# Substitutions in a nanobody against a BrnT family toxin

A lone tyrosine supplies the only aromatic ring at this site on a BrnT family toxin from Micromonosporaceae. It sits on a helix, beside largely hydrophobic strands and loops rich in aspartate.

Target sequence: MGNRFSFTDEALGNLEVYAVSPTEVWQALRATHRVIRHLGDDAMVVYATTRRGRRLAVLLAEADHSDNDWDILSARELSDSEAKRYDEAVGRWRTRGGG

Starting nanobody (VHH): QVQLVESGGGLVQAGDSLRLSCAASGRTDSIKLMAWFRQAPGKEREFVAAIMWSRNTSYYADSVRGRFTISKDNAKNTVNLRMNSLKSEDTAIYYCAATTSGSWFTGASESEFDYWGQGTQVTVSS

Computed backbone of the complex, before any changes:
């Protein structure tokens, strides 16, 4: 992975509320099959699966006051509708090229 | 704990610009995210734009991207929505919203916001 990431203090609180560990966020950010939703020029959501199969959405913003490329602001499990769309995208990805 | 008051709504013609303001008062030091939502007659309230309070990160619904700009003035505890190139489908009551909780995600869902203004009407005639 070419991008550098850091957790904000706020993110650690958000992760606890959503019952997501920092380890799971790192797994999602390093996953082979990631789906990216851009939220404008300087924020995005990464959708990916952890090693144990949890489907996560990870909220990223361009780093504001650090040397990193992205700040991790929050993460949560996918909603039912998000999971359906994510599973369809990943299925197409695997059938087209594997990964 | 946080009170929000919108202003700047009105009647305009298609193609016009309009600037909404939202003034926050009370325990404003706890604000994490502020946003604008809108509700057209007969429709569900929908996300328009959000801005993070401690950083210059903003984002928009697809329907307004490129036309609307959200901005903030932390010294005055205000958030603004500049709406350019208005269309009749922009007609709605516009609501300012804020969250003070430590648990939020994208700001696109109403459930992420703790405090709401009473709304300001924007009407775009052809």

All structures and binding effects here came from computation, not measurement. Numbering is sequential along each chain and follows no antibody scheme.

In the starting model, the binder's CDR3 loop placed W104 against target E10 and L59, and F105 against a strand patch including V45, L59 and A75. In CDR2, R55 formed a salt bridge with target D71, and Y59 rested on target L39.

## Y59L and F105E

The predicted verdict on Y59L with F105E was an impaired binder. The binder's tyrosine had covered target L39 and its phenylalanine the strand patch, but the mutant had no reliable pose. Placing a carboxylate on that greasy patch was plausibly costly.

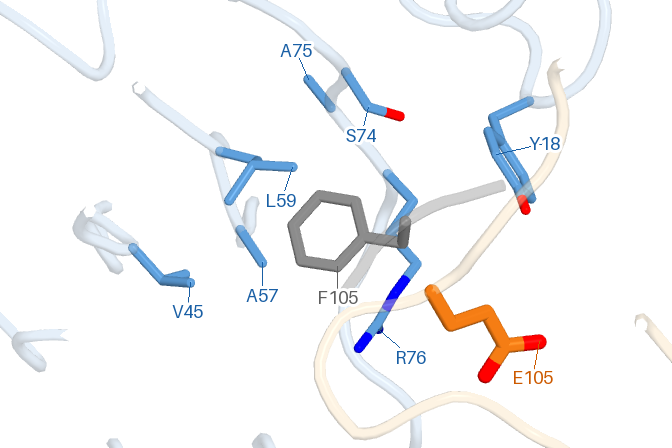
F105E near target Y18, V45, L59 and R76, with the old side chain gray, the new one orange and target residues blue. Only one of the repeated predictions is pictured each time, with dashes for its possible hydrogen bonds; a bond that most other predictions lack is treated as absent in the text.

## T57N and F105E

Binding-wise, the T57N and F105E mutant was predicted to be impaired. Binder T57, in CDR2, had only grazed target D42, A43 and A61, and the new contacts could not be established. Recurring in both weaker mutants made F105E the suspect, although it was never tested alone.

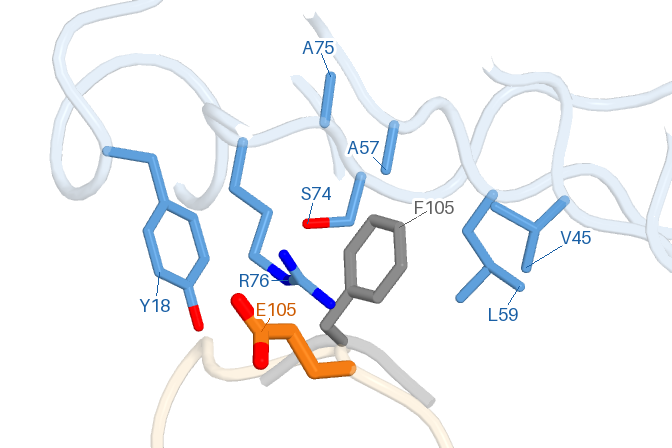
F105E, laid onto the earlier design's pose, near target Y18, V45, L59 and R76.

## S58R and S109D

With S58R and S109D, the binder was predicted to hold the target more firmly, and this became the best design so far. Direct contacts did not explain the gain: CDR2 position 58 still just brushed target L39 and D42, and CDR3 position 109 still made no lasting contact.

Elsewhere, the model rearranged. Binder F105 withdrew from the strand patch, and W104 occupied it, also meeting target Y18. Binder S103 gained a hydrogen bond to target N14, and binder T57 settled against target D42.

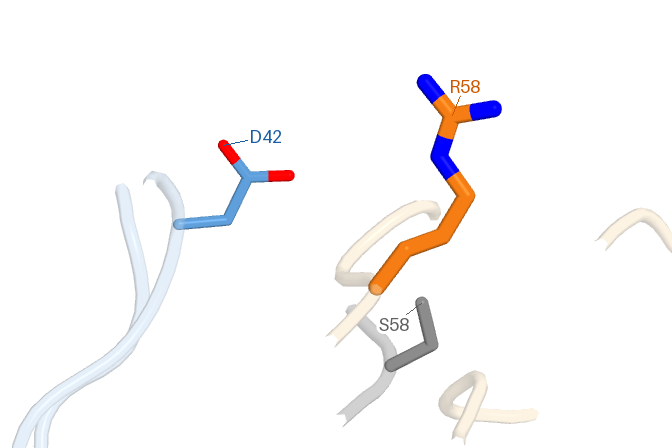
S58R beside target D42.

## S103F and W104E

For S103F with W104E, the computed verdict was a greatly impaired binder. Binder S103 had hydrogen-bonded to target N14, while W104 covered the strand patch, and neither replacement could be placed with confidence. Crowding at the helix and charge on the patch were both possible causes.

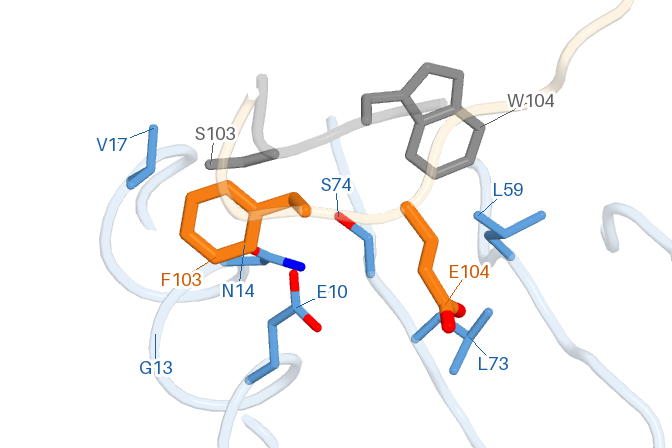
W104E and S103F, laid onto the earlier design's pose, near target E10, N14, V17 and L59.

## R58V and W104L

Predicted binding of the R58V and W104L mutant was greatly impaired, and no dependable pose emerged. Binder R58 had only skimmed target L39 and D42, whereas W104 had lain across Y18 and the target's strands. Leucine is hydrophobic too, but probably could not replace the broad indole ring.

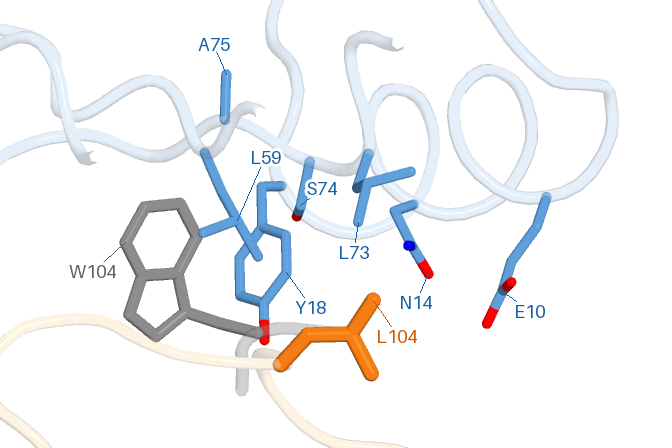
W104L near target N14, Y18, L59 and S74.

## K32E and S54L

With K32E and S54L, the binder was expected to hold the target far less firmly. K32, in CDR1, had formed a salt bridge with target E10, while S54, in CDR2, hardly reached target D64. The mutant's placement was uncertain, but charge reversal could have turned attraction into repulsion.

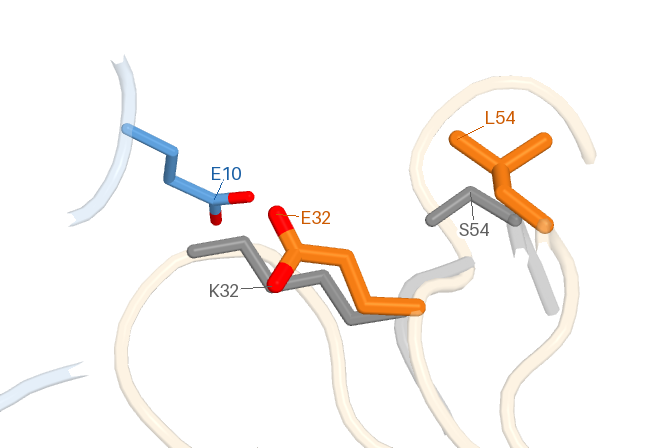
K32E and S54L, laid onto the earlier design's pose, with target E10.

## S103Q and T106I

The modelled verdict on S103Q with T106I was a much weaker binder, with no trustworthy pose. Binder S103 had nestled against target N14, V17 and Y18, and T106, also in CDR3, against target L39. Both replacements added bulk where there may have been little room.

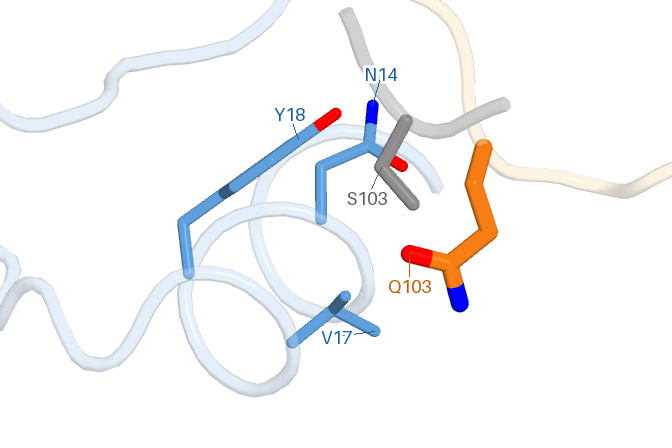
S103Q beside target N14, V17 and Y18.

## S103G and W104L

Binding-wise, the S103G and W104L mutant was computed to be impaired. Glycine lost the serine's hydrogen bonds and only grazed target N14. Leucine made a backbone hydrogen bond to target S74 but reproduced none of the tryptophan's packing, suggesting that these smaller residues left the site underfilled.

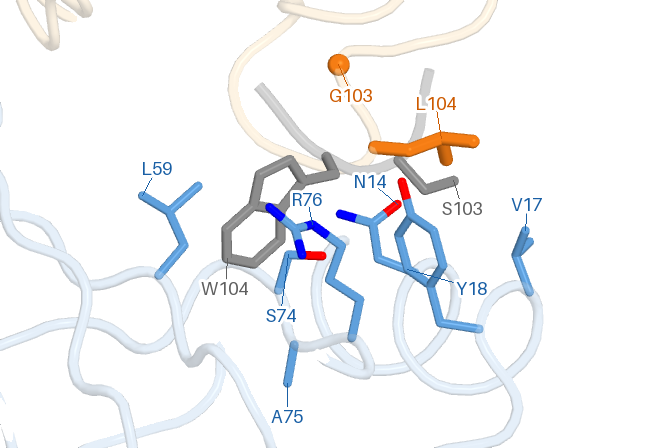
W104L and S103G near target N14, Y18, L59 and S74.

## S54R and Y59E

With S54R and Y59E, the binder's predicted hold was far looser, and its position unresolved. Binder S54 had scarcely met target D64, but Y59 had leaned on target L39. Exchanging an aromatic ring for a charge beside that leucine seemed the likelier problem.

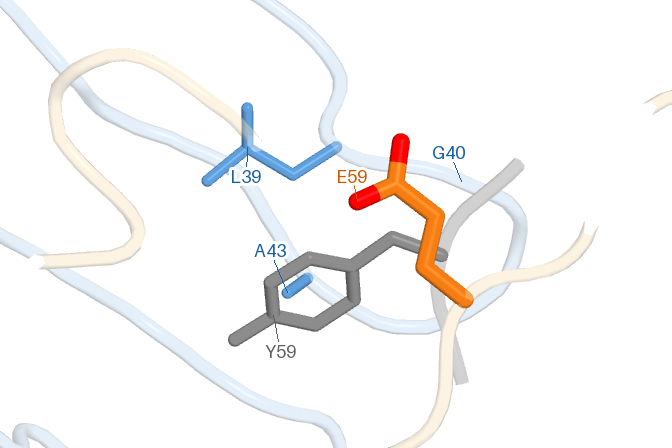
Y59E near target L39, G40 and A43.

## W104D and T106Y

The verdict on W104D with T106Y was a large predicted loss of binding. Binder W104 had covered the strand patch and T106 had touched target L39, but the mutant found no convincing pose. Short, charged aspartate was presumably a poor match for the patch, and the tyrosine may have added crowding.

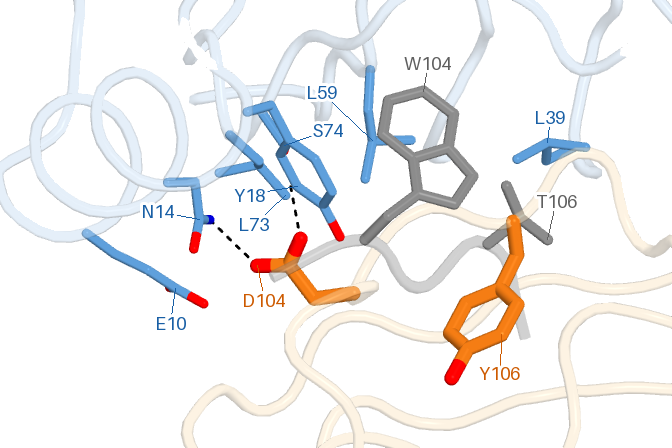
W104D and T106Y near target N14, Y18, L39 and L59.

## G102P and F105I

Modelled binding of the G102P and F105I mutant was impaired, despite new CDR3 contacts. Proline made a backbone hydrogen bond to target N14, where glycine had lacked a steady partner. Isoleucine met target V45 and R76, whereas phenylalanine had only brushed target L59. However, binder S103 lost its hydrogen bonds to target N14 and S74, perhaps because the loop changed shape.

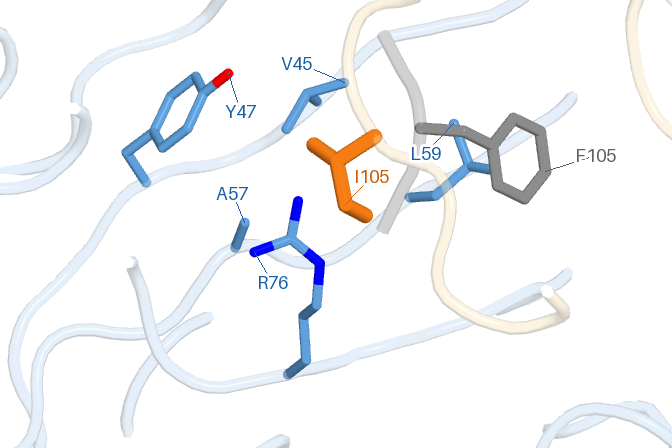
F105I, with the old binder laid onto the new pose, near target V45, L59 and R76.

## S54K and F105L

With S54K and F105L, the binder was predicted to hold the target far more firmly, making this the best design so far. Neither new side chain explained that directly. Lysine lost the serine's faint touch on target D64, and leucine, like phenylalanine, merely skimmed target L59.

The gains appeared in CDR2, where R58 formed a salt bridge and a backbone hydrogen bond with target D42, and binder T57 met target A61. Lysine may have complemented the acidic surroundings, or leucine may have let the loops settle.

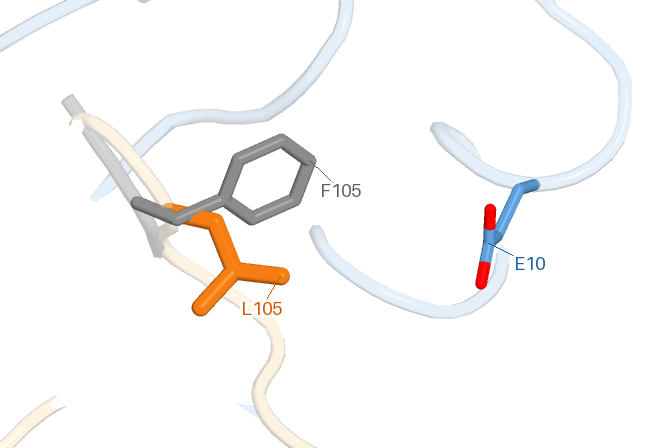
F105L with target E10.

## W104F and L105P

For W104F with L105P, the predicted verdict was a greatly impaired binder. Phenylalanine kept most of the tryptophan's packing but missed target V45, while proline, like leucine, grazed target L59. Binder R58 also lost its bonds to target D42, so a smaller ring or stiffer CDR3 may have shifted the wider interface.

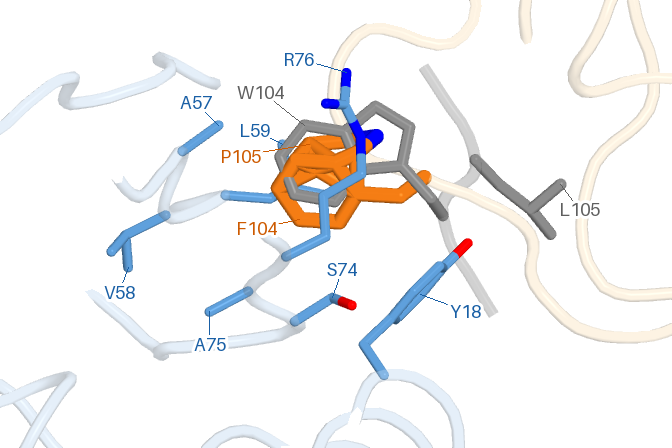
W104F and L105P near target Y18, A57, L59 and R76.

## R58T and Y59S

Binding-wise, the R58T and Y59S mutant was predicted to be much weaker, and it could not be placed reliably. Binder R58 had paired with target D42, and Y59 had lain against target L39 and A43. Short, neutral replacements probably supplied neither the charge nor the packing surface.

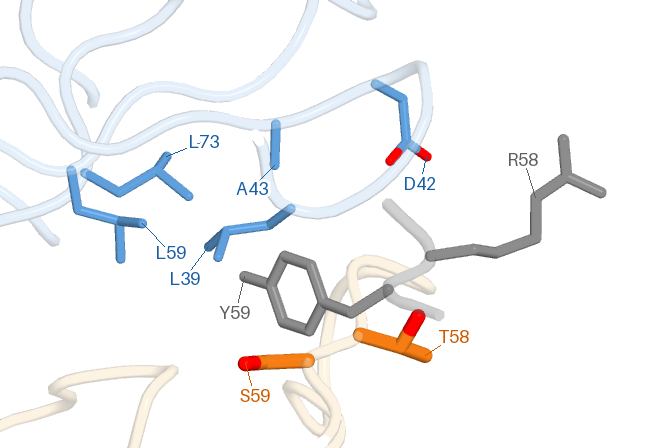
Y59S and R58T near target L39, D42 and A43.

## Y59M and T106S

With Y59M and T106S, the binder was computed to hold the target far less firmly. Both original residues had rested on target L39, with the tyrosine also reaching A43. No clear pose resulted, but even these mild substitutions may have left that leucine poorly covered.

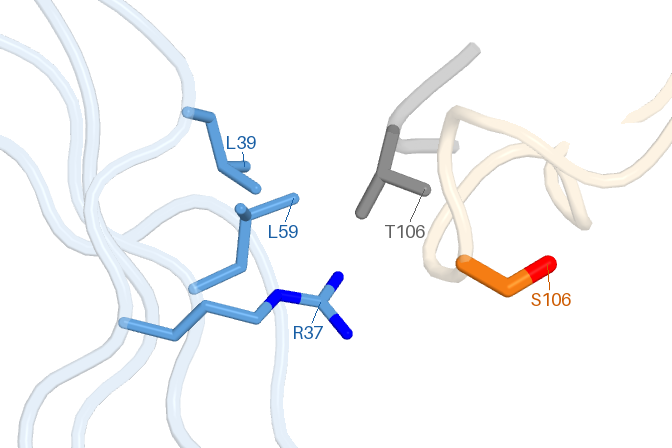
T106S, laid onto the earlier design's pose, near target R37, L39 and L59.

## R55E and S103L

The computed verdict on R55E with S103L was a greatly impaired binder of uncertain placement. Binder R55 had bonded to target D71 and the backbone of E62, and binder S103 to target N14. Glutamate would likely be repelled by that acidic edge, while leucine's side chain cannot hydrogen-bond.

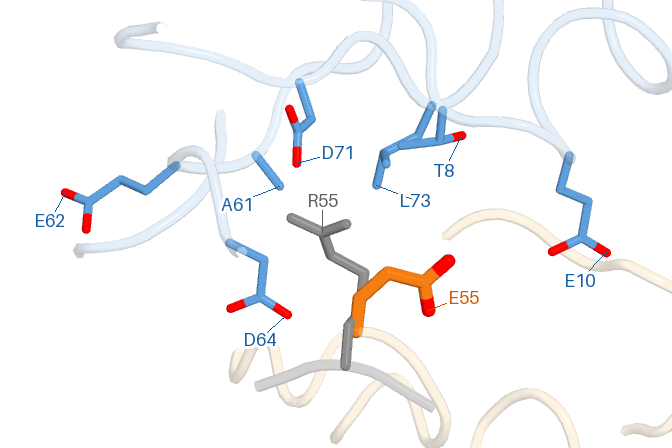
R55E, laid onto the earlier design's pose, near target E62, D64, D71 and L73.

## Y59W and L105Y

Predicted binding of the Y59W and L105Y mutant was impaired. Tryptophan stayed on target L39 but lost A43. The new tyrosine did more than leucine had, hydrogen-bonding to target E10 and pressing against target L59. Yet CDR2 contacts shifted, and binder R58 lost its bonds to target D42, which may have outweighed the gains.

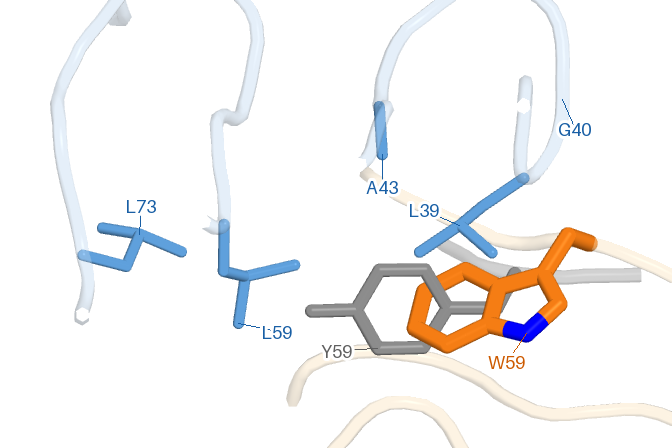
Y59W near target L39, G40 and A43.

## The final design: S54K, S58R, F105L and S109D

The best design overall was: QVQLVESGGGLVQAGDSLRLSCAASGRTDSIKLMAWFRQAPGKEREFVAAIMWKRNTRYYADSVRGRFTISKDNAKNTVNLRMNSLKSEDTAIYYCAATTSGSWLTGADESEFDYWGQGTQVTVSS

It was predicted to bind far better than the starting nanobody, with moderate confidence in the modelled interface. Because substitutions came in pairs, none earned the credit alone.

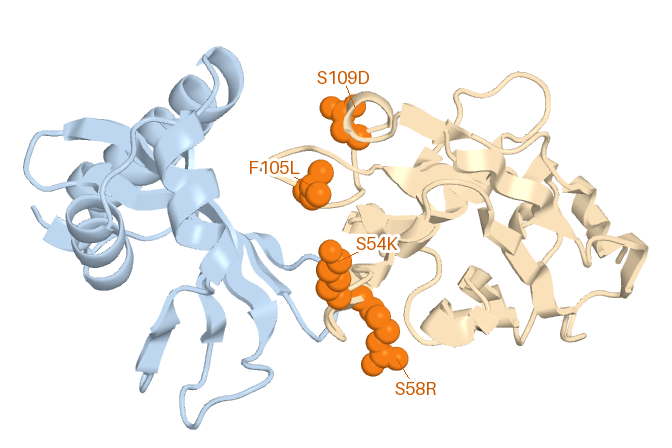
The final complex, with the target pale blue, the binder pale orange and the side chains of S54K, S58R, F105L and S109D as orange spheres.

## What this target wants from a binder

The predictions favored a broad aromatic side chain, binder W104, against target Y18 and the hydrophobic strands, with a small hydrogen-bonding residue, S103, beside target N14. Around target L39, they favored keeping the binder's Y59 and T106.

Positive charges suited the acidic rim in the final model: binder K32 paired with target E10, R55 with D71, R58 with D42, and framework R65 with D41. Lysine at binder position 54 and leucine at 105 were favored together, despite little direct contact.

The predictions argued against acidic residues on the hydrophobic patches or opposite the target's carboxylates, bulk at binder position 103, and anything smaller than tryptophan at 104. New contacts at 105 did not pay off in mutants that also lost the bonds to target N14 or D42.